# A nanobody against an oomycete ankyrin repeat protein

A single tryptophan, carried on a loop, is the most distinctive residue of this binding site. The rest is a helical surface rich in leucine, valine and alanine, bordered by loops with several polar side chains. The target is an ankyrin repeat domain-containing protein from the Peronosporaceae, and the binder is a 112-residue nanobody. All structures and outcomes here are computed predictions, plausible but untested by experiment.

Target sequence: MKKGDVSWRSKQRAFLDAAADGNLAAVDTWLEGRDDGKGDVNATMGEGWTALQYAVAHARLAIVQRLLQESAIDLNATTM

Starting nanobody: EVQLVESGGGLVQAGGSLRLSCVASGIITDSNILAWYRQPPGNERDWVATIMRGSIAYADSVKGRFTVSRDNAKNTLYLQMNSLEPEDTATYYCWDVLLNIWGQGTLVTVSS

A model of the two together, with the target as the first chain:
């Protein structure tokens, strides 16, 4: 499955929902990748928030800590 | 050891304003991720706002009424609260996300 496909966008949505909901396993699945490559830790849906921003807004400490392990994490992300 | 201390809470009439402060015992910079939360009486903590390196996000319920700022020289995060409503009554907390430390909270009571 290629990045940019409709199915990939559904996985991006699931990743962001997992960050908001505190679902560490789903966050790990996105970050570690499967047969279609690793997910972008900084992924957003259009004008929306990153996973880190959702995790902070929902006080998901385990998710925050997991996301901060990623060297590519963008701490300067702009939000609406 | 870093500590956060909130202050500025109190009793205010609906439509009024308050400015809360969160003072850190250590140095805070633009690299810190800082947030305001509030806990209404008998309820869970609700997110209010987050500031990350010049980027600020607000909960929909406070957008346009509350403003976050920081003064790095004073190691202080501010929450300016305008047009206060009784529903804003809560204990307000600051959270340093990277250090995973919370303040003790400051109580805001908005009377009708």
């Amino acid at each position: 499955m290629k990045k940019g496909d409709v199915s990939w966008r559904s996985k991006q949505r699931a990743f962001l929902d997992a960050a908001a909901d505190g679902n560490l396993a789903a966050v790990d699945t996105w970050l570690e990748g499967r047969d279609d490559g690793k997910g972008d830790v900084n992924a957003t849906m259009g004008e929306g928030w990153t996973a880190l921003q959702y995790a902070v807004a929902h006080a998901r400490l385990a998710i925050v800590q997991r996301l901060l392990q990623e060297s590519a994490i963008d701490l300067n992300a702009t939000t609406m | 050891e870093v500590q956060l201390v909130e202050s500025g809470g109190g009793l205010v009439q609906a439509g009024g304003s308050l400015r809360l402060s969160c003072v850190a015992s250590g140095i805070i910079t633009d690299s810190n991720i800082l947030a305001w939360y509030r806990q209404p009486p008998g309820n869970e903590r609700d997110w209010v706002a987050t500031i990350m390196r010049g980027s600020i996000a607000y909960a929909d319920s406070v957008k346009g009424r509350f403003t976050v700022s920081r003064d790095n020289a004073k190691n202080t995060l501010y929450l300016q609260m305008n047009s206060l409503e009784p529903e804003d009554t809560a204990t307000y907390y600051c959270w340093d996300v990277l250090l995973n430390i919370w303040g003790q909270g400051t109580l805001v009571t908005v009377s009708s």

Residues are numbered sequentially along each chain, not by an antibody scheme. In the starting model, the nanobody's framework W47 lies against the target's tryptophan, W49, and A57. Framework Y37 hydrogen-bonds to the backbone of target V56, A57 and A59. CDR2 reaches from target W49 and Q53 to the loop running from N76 to T79, while CDR3 covers target V56, A59, L61, V64 and L68. Every substitution is made in the nanobody, and each variant is compared with the working design, the best one so far.

## CDR2, the central helix and the N76 loop

In the T50→I variant, the predicted bond with the target is weaker than in the working design. This CDR2 threonine rests on target V56, and with isoleucine the model finds no reliable placement for the nanobody. A more hydrophobic residue would seem to suit a valine partner, but there may be no room for the extra bulk. T50 stays.

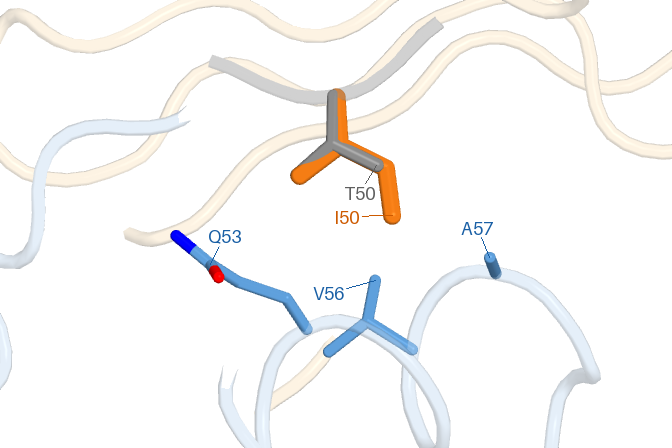
T50→I, laid onto the earlier pose near target Q53, V56 and A57, with the old side chain gray, the new one orange and target residues blue. In every panel, a dashed line is a polar contact in that particular model; the text follows the consensus of the predictions, so the two can differ.

One would expect the R53→I variant to bind about as tightly as the working design. The CDR2 arginine lies against target N76 and hydrogen-bonds to it, whereas isoleucine leans on target L75. Elsewhere, nanobody Y37 loses its packing with target A59, and nanobody A57 with target W49. The new hydrophobic contact may offset these losses, but with no net gain it is not adopted.

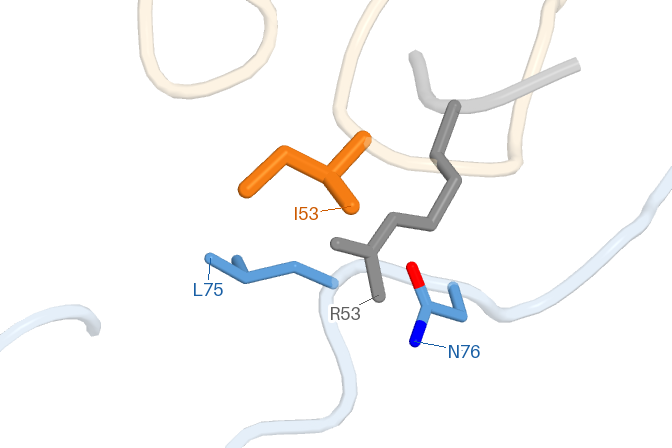
R53→I, shown with target L75 and N76.

The predicted affinity of the S55→I variant comes out behind. This CDR2 serine hydrogen-bonds to the backbone of target A77 and T79 and sits against T78. Isoleucine leaves the binding mode uncertain, perhaps because it puts a bulky group with no hydroxyl beside polar backbone atoms. The serine is kept.

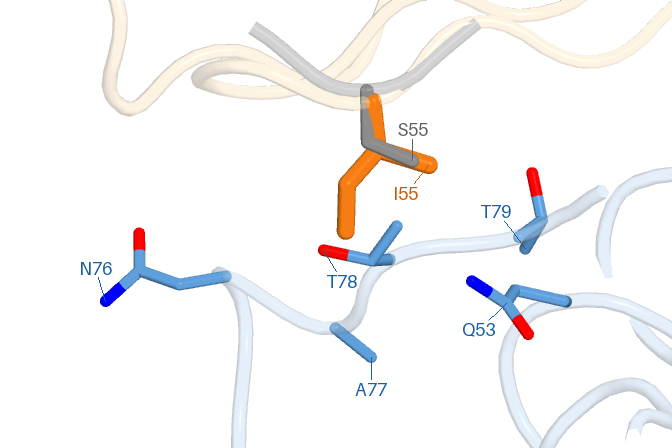
S55→I, laid onto the earlier pose beside target Q53 and N76 through T79.

## The hydrophobic patch and its borders

For the I33→R variant, predicted binding deteriorates. I33, in CDR1, only grazes target L52, V56 and L75, and the arginine version does not settle into a dependable pose. Those neighbours offer nothing to compensate a charge, which probably makes arginine costly here. The substitution is dropped.

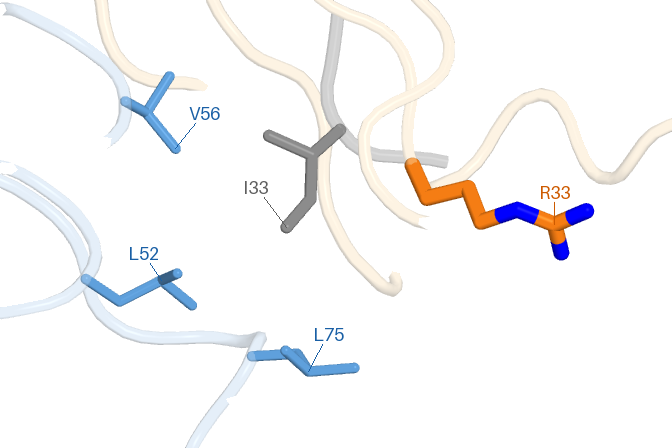
I33→R, shown with target L52, V56 and L75.

With T50→I and V97→L together, the computed verdict is worse. Nanobody T50 touches target V56, and V97 in CDR3 touches both V56 and V64; the variant's contacts cannot be assigned with confidence. Since T50→I is already unfavourable alone, we learn little about the leucine. Neither is retained.

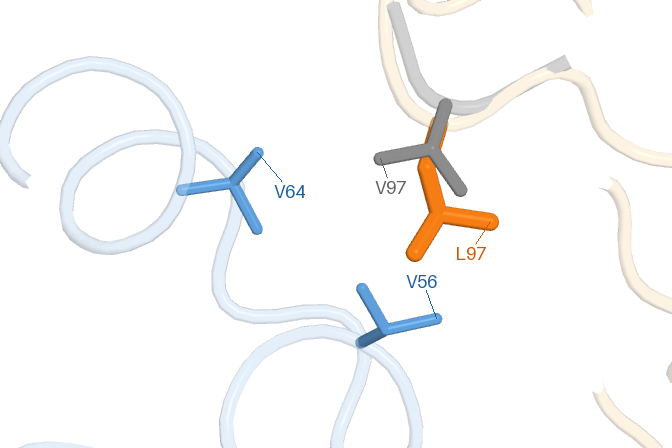
V97→L, laid onto the earlier pose next to target V56 and V64.

Should the nanobody carry S55→E, its affinity is predicted to fall. Glutamate, like isoleucine, gives no trustworthy arrangement in place of the serine's bonds to the target A77 and T79 backbone. It is larger than serine and cannot donate a hydrogen bond when charged. The two results suggest a need for a small donor, and S55 remains.

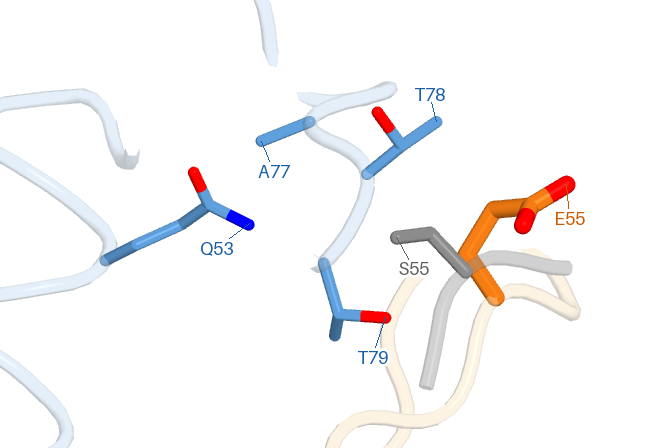
S55→E, shown with target Q53, A77, T78 and T79.

In the variant combining R53→V and N100→Y, the modelled interaction is weaker. Nanobody R53 had engaged target N76, and N100 in CDR3 had rested on target L61, but the new complex is too uncertain to interpret. Valine cannot make the arginine's hydrogen bond, and tyrosine is much larger than asparagine. Either could be responsible, and both are set aside.

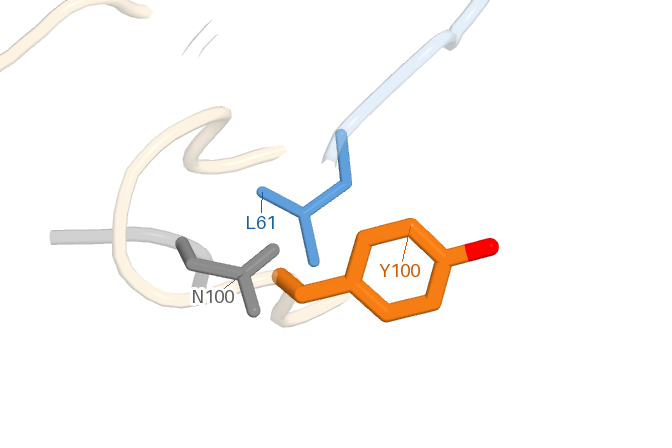
N100→Y, shown with target L61.

## The CDR2 turn and the rim of the site

One would expect the G54→S variant to bind more tightly. The glycine has no steady target contact, while serine hydrogen-bonds to target N76. Its neighbours adjust too: nanobody R53 now lies against target L75, and nanobody S55 bonds to target Q53 and touches N76. A small polar residue plausibly suits this polar loop and helps seat the CDR2 turn. This becomes the working design.

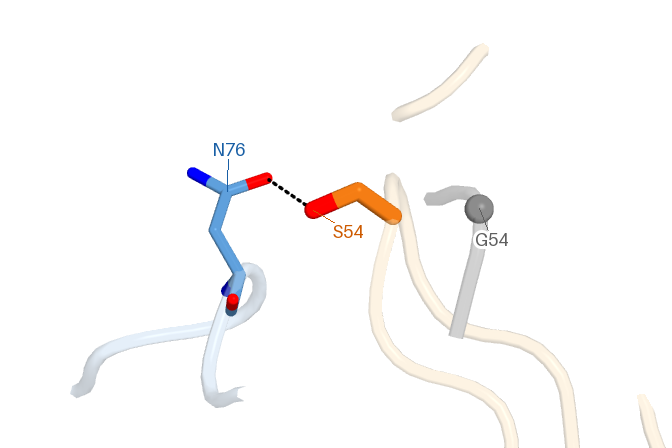
G54→S, shown with target N76.

The predicted affinity of the N100→K variant comes out far behind. Asparagine sits against target L61, and with lysine the nanobody has no well-defined position. A long, charged side chain may be poorly accommodated beside that leucine, though there are no new contacts to confirm this. N100 is kept.

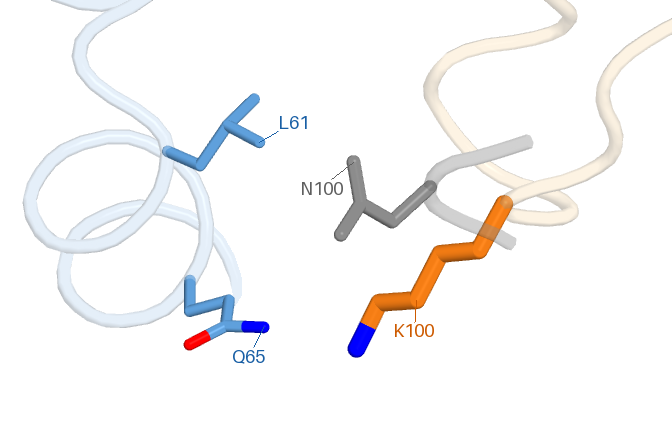
N100→K, shown with target L61 and Q65.

For the variant with R53→G and A57→K, predicted binding improves greatly. Glycine gives up the arginine's packing against target L75 and only brushes L75 and N76. At CDR2 position 57, where alanine hardly reached target W49 and T79, lysine lies against W49 and Q53. Nanobody M52 also gains contact with target A77, while S55 loses its packing with N76.

Lysine's long aliphatic stem is a good match for a tryptophan ring, and removing the arginine may let the loop settle. This variant alone cannot divide the credit. Both substitutions enter the working design.

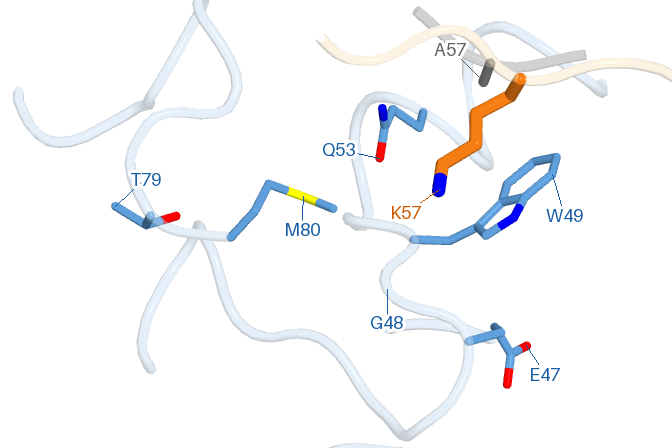
A57→K, shown with target E47, G48, W49, Q53, T79 and M80.

## CDR1 and CDR2 around L52 and L75

For I33→V, the computed verdict is better. In the working design the isoleucine presses on target L52, whereas valine only skims L52, V56 and L75. The gain therefore comes with lighter contact. One reading is that removing a carbon eases crowding while keeping the position nonpolar. V33 is carried forward.

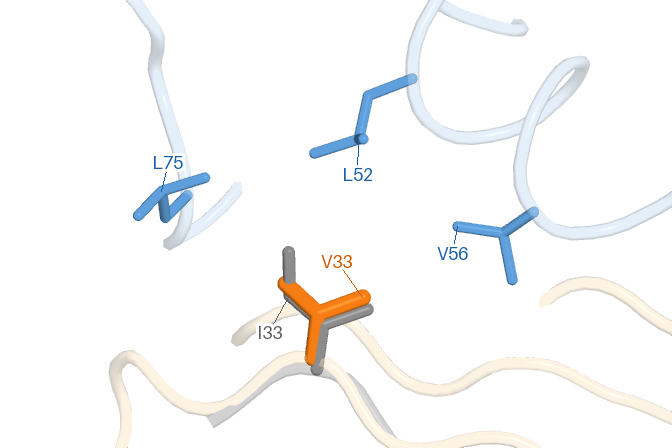
I33→V, shown with target L52, V56 and L75.

Should the nanobody carry D30→Y and S31→F, its predicted affinity holds about steady. Neither CDR1 position makes lasting contact with the target, before or after. Nanobody N32 gains a hydrogen bond to the backbone of target L75, and V33 closes onto that leucine, but without net benefit. The aromatic rings apparently find nothing to bind, and they are not adopted.

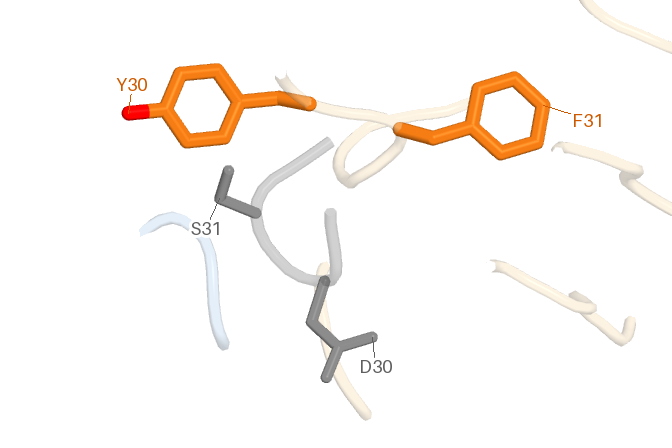
D30→Y and S31→F, with the old binder laid onto the new pose and no target residue close enough to draw.

In the G53→Y variant, the predicted bond with the target is far weaker. Tyrosine lies against target L75 and N76, which glycine only brushed, and nanobody S54 regains a hydrogen bond to N76. However, L98 in CDR3 loses its contact with target L75. Isoleucine and arginine were comparable here in the starting design, so the ring may be too bulky, or ill-suited to the loop as it now sits. G53 stays.

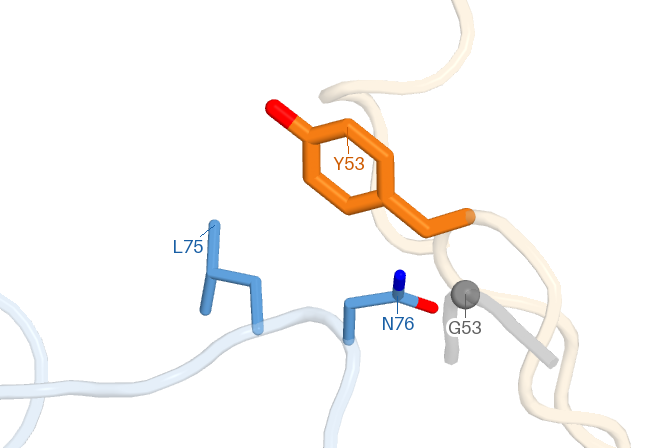
G53→Y, shown with target L75 and N76.

One would expect the variant with V33→I and M52→I to bind far more weakly. I33 goes from valine's light touch to packing against target L52, V56 and L68. In CDR2, I52 trades methionine's contact with target Q53 for L52 and keeps L75. The backbone of nanobody S54 gains a bond to target N76, but nanobody Y37, W95 and L98 lose their packing with target A59, V56 and L75, respectively.

The two isoleucines may wedge the surfaces apart. I33 has already compared unfavourably with valine, so the share due to M52→I is unknown. Neither is kept.

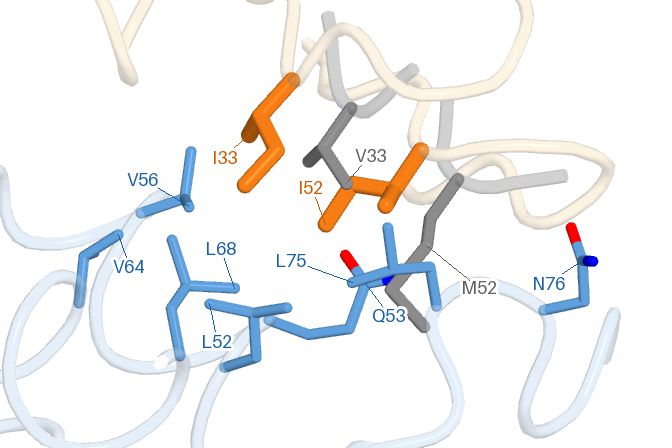
V33→I and M52→I, shown with target residues including L52, Q53, V56, L68 and L75.

## The W49 loop and the helical face

The predicted affinity of the K57→A variant comes out far behind. Alanine still touches target W49 but loses Q53, and nanobody W95 and L98 come away from target V56 and L75. New hydrogen bonds from nanobody S54, S55 and I56 to target N76, A77 and T79 do not compensate. This reversal isolates the lysine and suggests that it supplied much of the earlier paired gain, perhaps by setting how the whole nanobody sits. K57 remains.

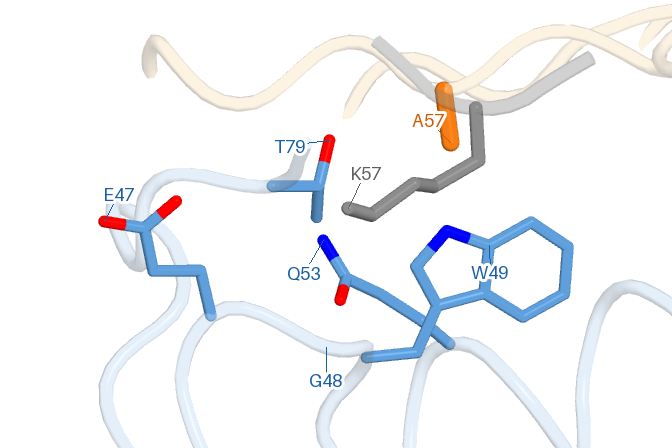
K57→A, shown with target E47, G48, W49, Q53 and T79.

For the V97→M variant, predicted binding deteriorates sharply. The CDR3 valine rests on target V56, and methionine leaves the docking unresolved. Both are hydrophobic, so length or shape is the likelier problem, which is also compatible with the earlier leucine variant. V97 is retained.

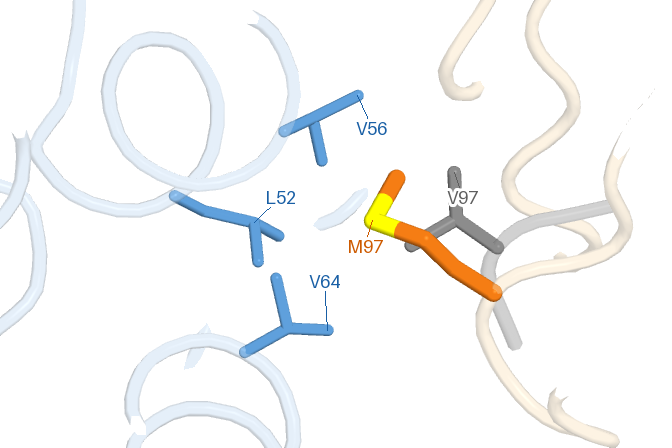
V97→M, shown with target L52, V56 and V64.

With D30→E and L98→S, the computed verdict is worse. Glutamate just reaches target L75 and N76, where aspartate had no steady contact. Serine only grazes target L68, whereas leucine lay against both L68 and L75. Losing that hydrophobic cover is the more natural explanation, although neither substitution is tested alone. Both are dropped.

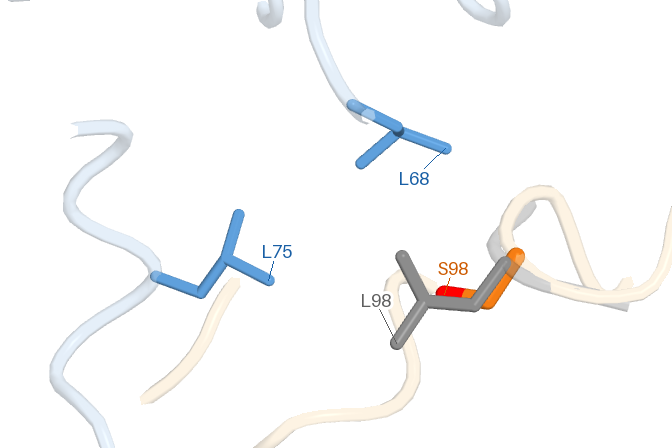
L98→S, shown with target L68 and L75.

Should the nanobody carry V33→T, its affinity is predicted to fall. Threonine skims target L52, V56 and L75 just as valine does, so the contacts do not explain the difference. The two are nearly the same shape, which points to the cost of placing a hydroxyl among hydrocarbon side chains. V33 stays.

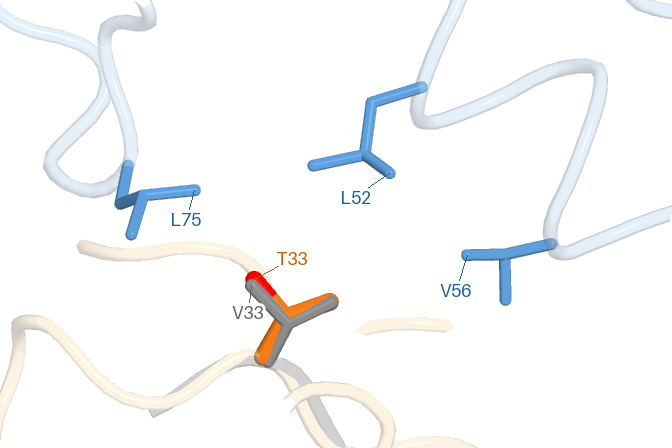
V33→T, shown with target L52, V56 and L75.

## The assembled interface

The best design carries I33→V, R53→G, G54→S and A57→K. It is predicted to bind far better than the starting nanobody, and its interface is modelled with confidence.

Final nanobody: EVQLVESGGGLVQAGGSLRLSCVASGIITDSNVLAWYRQPPGNERDWVATIMGSSIKYADSVKGRFTVSRDNAKNTLYLQMNSLEPEDTATYYCWDVLLNIWGQGTLVTVSS

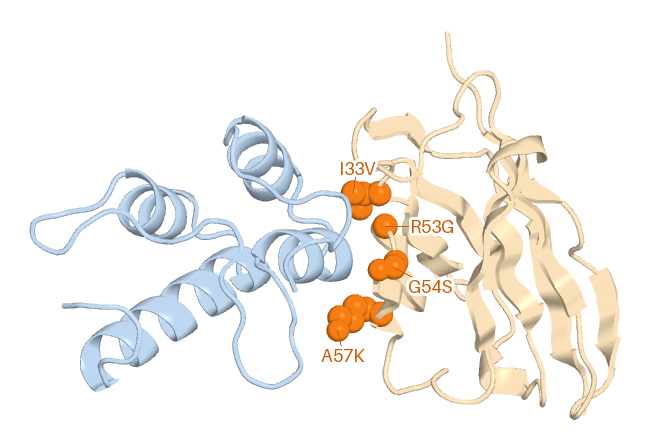
The whole final complex, with the target pale blue, the binder pale orange and side chains that differ from the start as orange spheres.

## What this target wants

The predictions favor close, uncrowded packing around target V56. Nanobody T50, W95 and V97 meet that residue, L98 covers target L68 and L75, and N100 rests on target L61. Positions 50 and 97 do best with their compact, branched side chains, position 98 probably needs a sizeable hydrophobic one, and position 33 prefers small, nonpolar valine. Framework Y37 bonds to the target backbone and W47 meets target W49 and A57; like W95, neither is varied, so their importance is inferred from the model.

In CDR2, the predictions favor lysine at 57, long enough to lie along target W49 and Q53, with M52 against target Q53 and L75. The turn does best with glycine at 53 and serines at 54 and 55. S55 hydrogen-bonds to target Q53 in the final model, whereas the bond from S54 to target N76 comes and goes.

The predictions argue against extra bulk at 50, 55 and 97, tyrosine at 53, alanine at 57, polar or charged residues at 33, and lysine at 100. Aromatics at 30 and 31 bring no expected gain. New contacts at the target's N76 loop appear to be a poor trade when they come with the loss of CDR3 packing on target V56 or L75.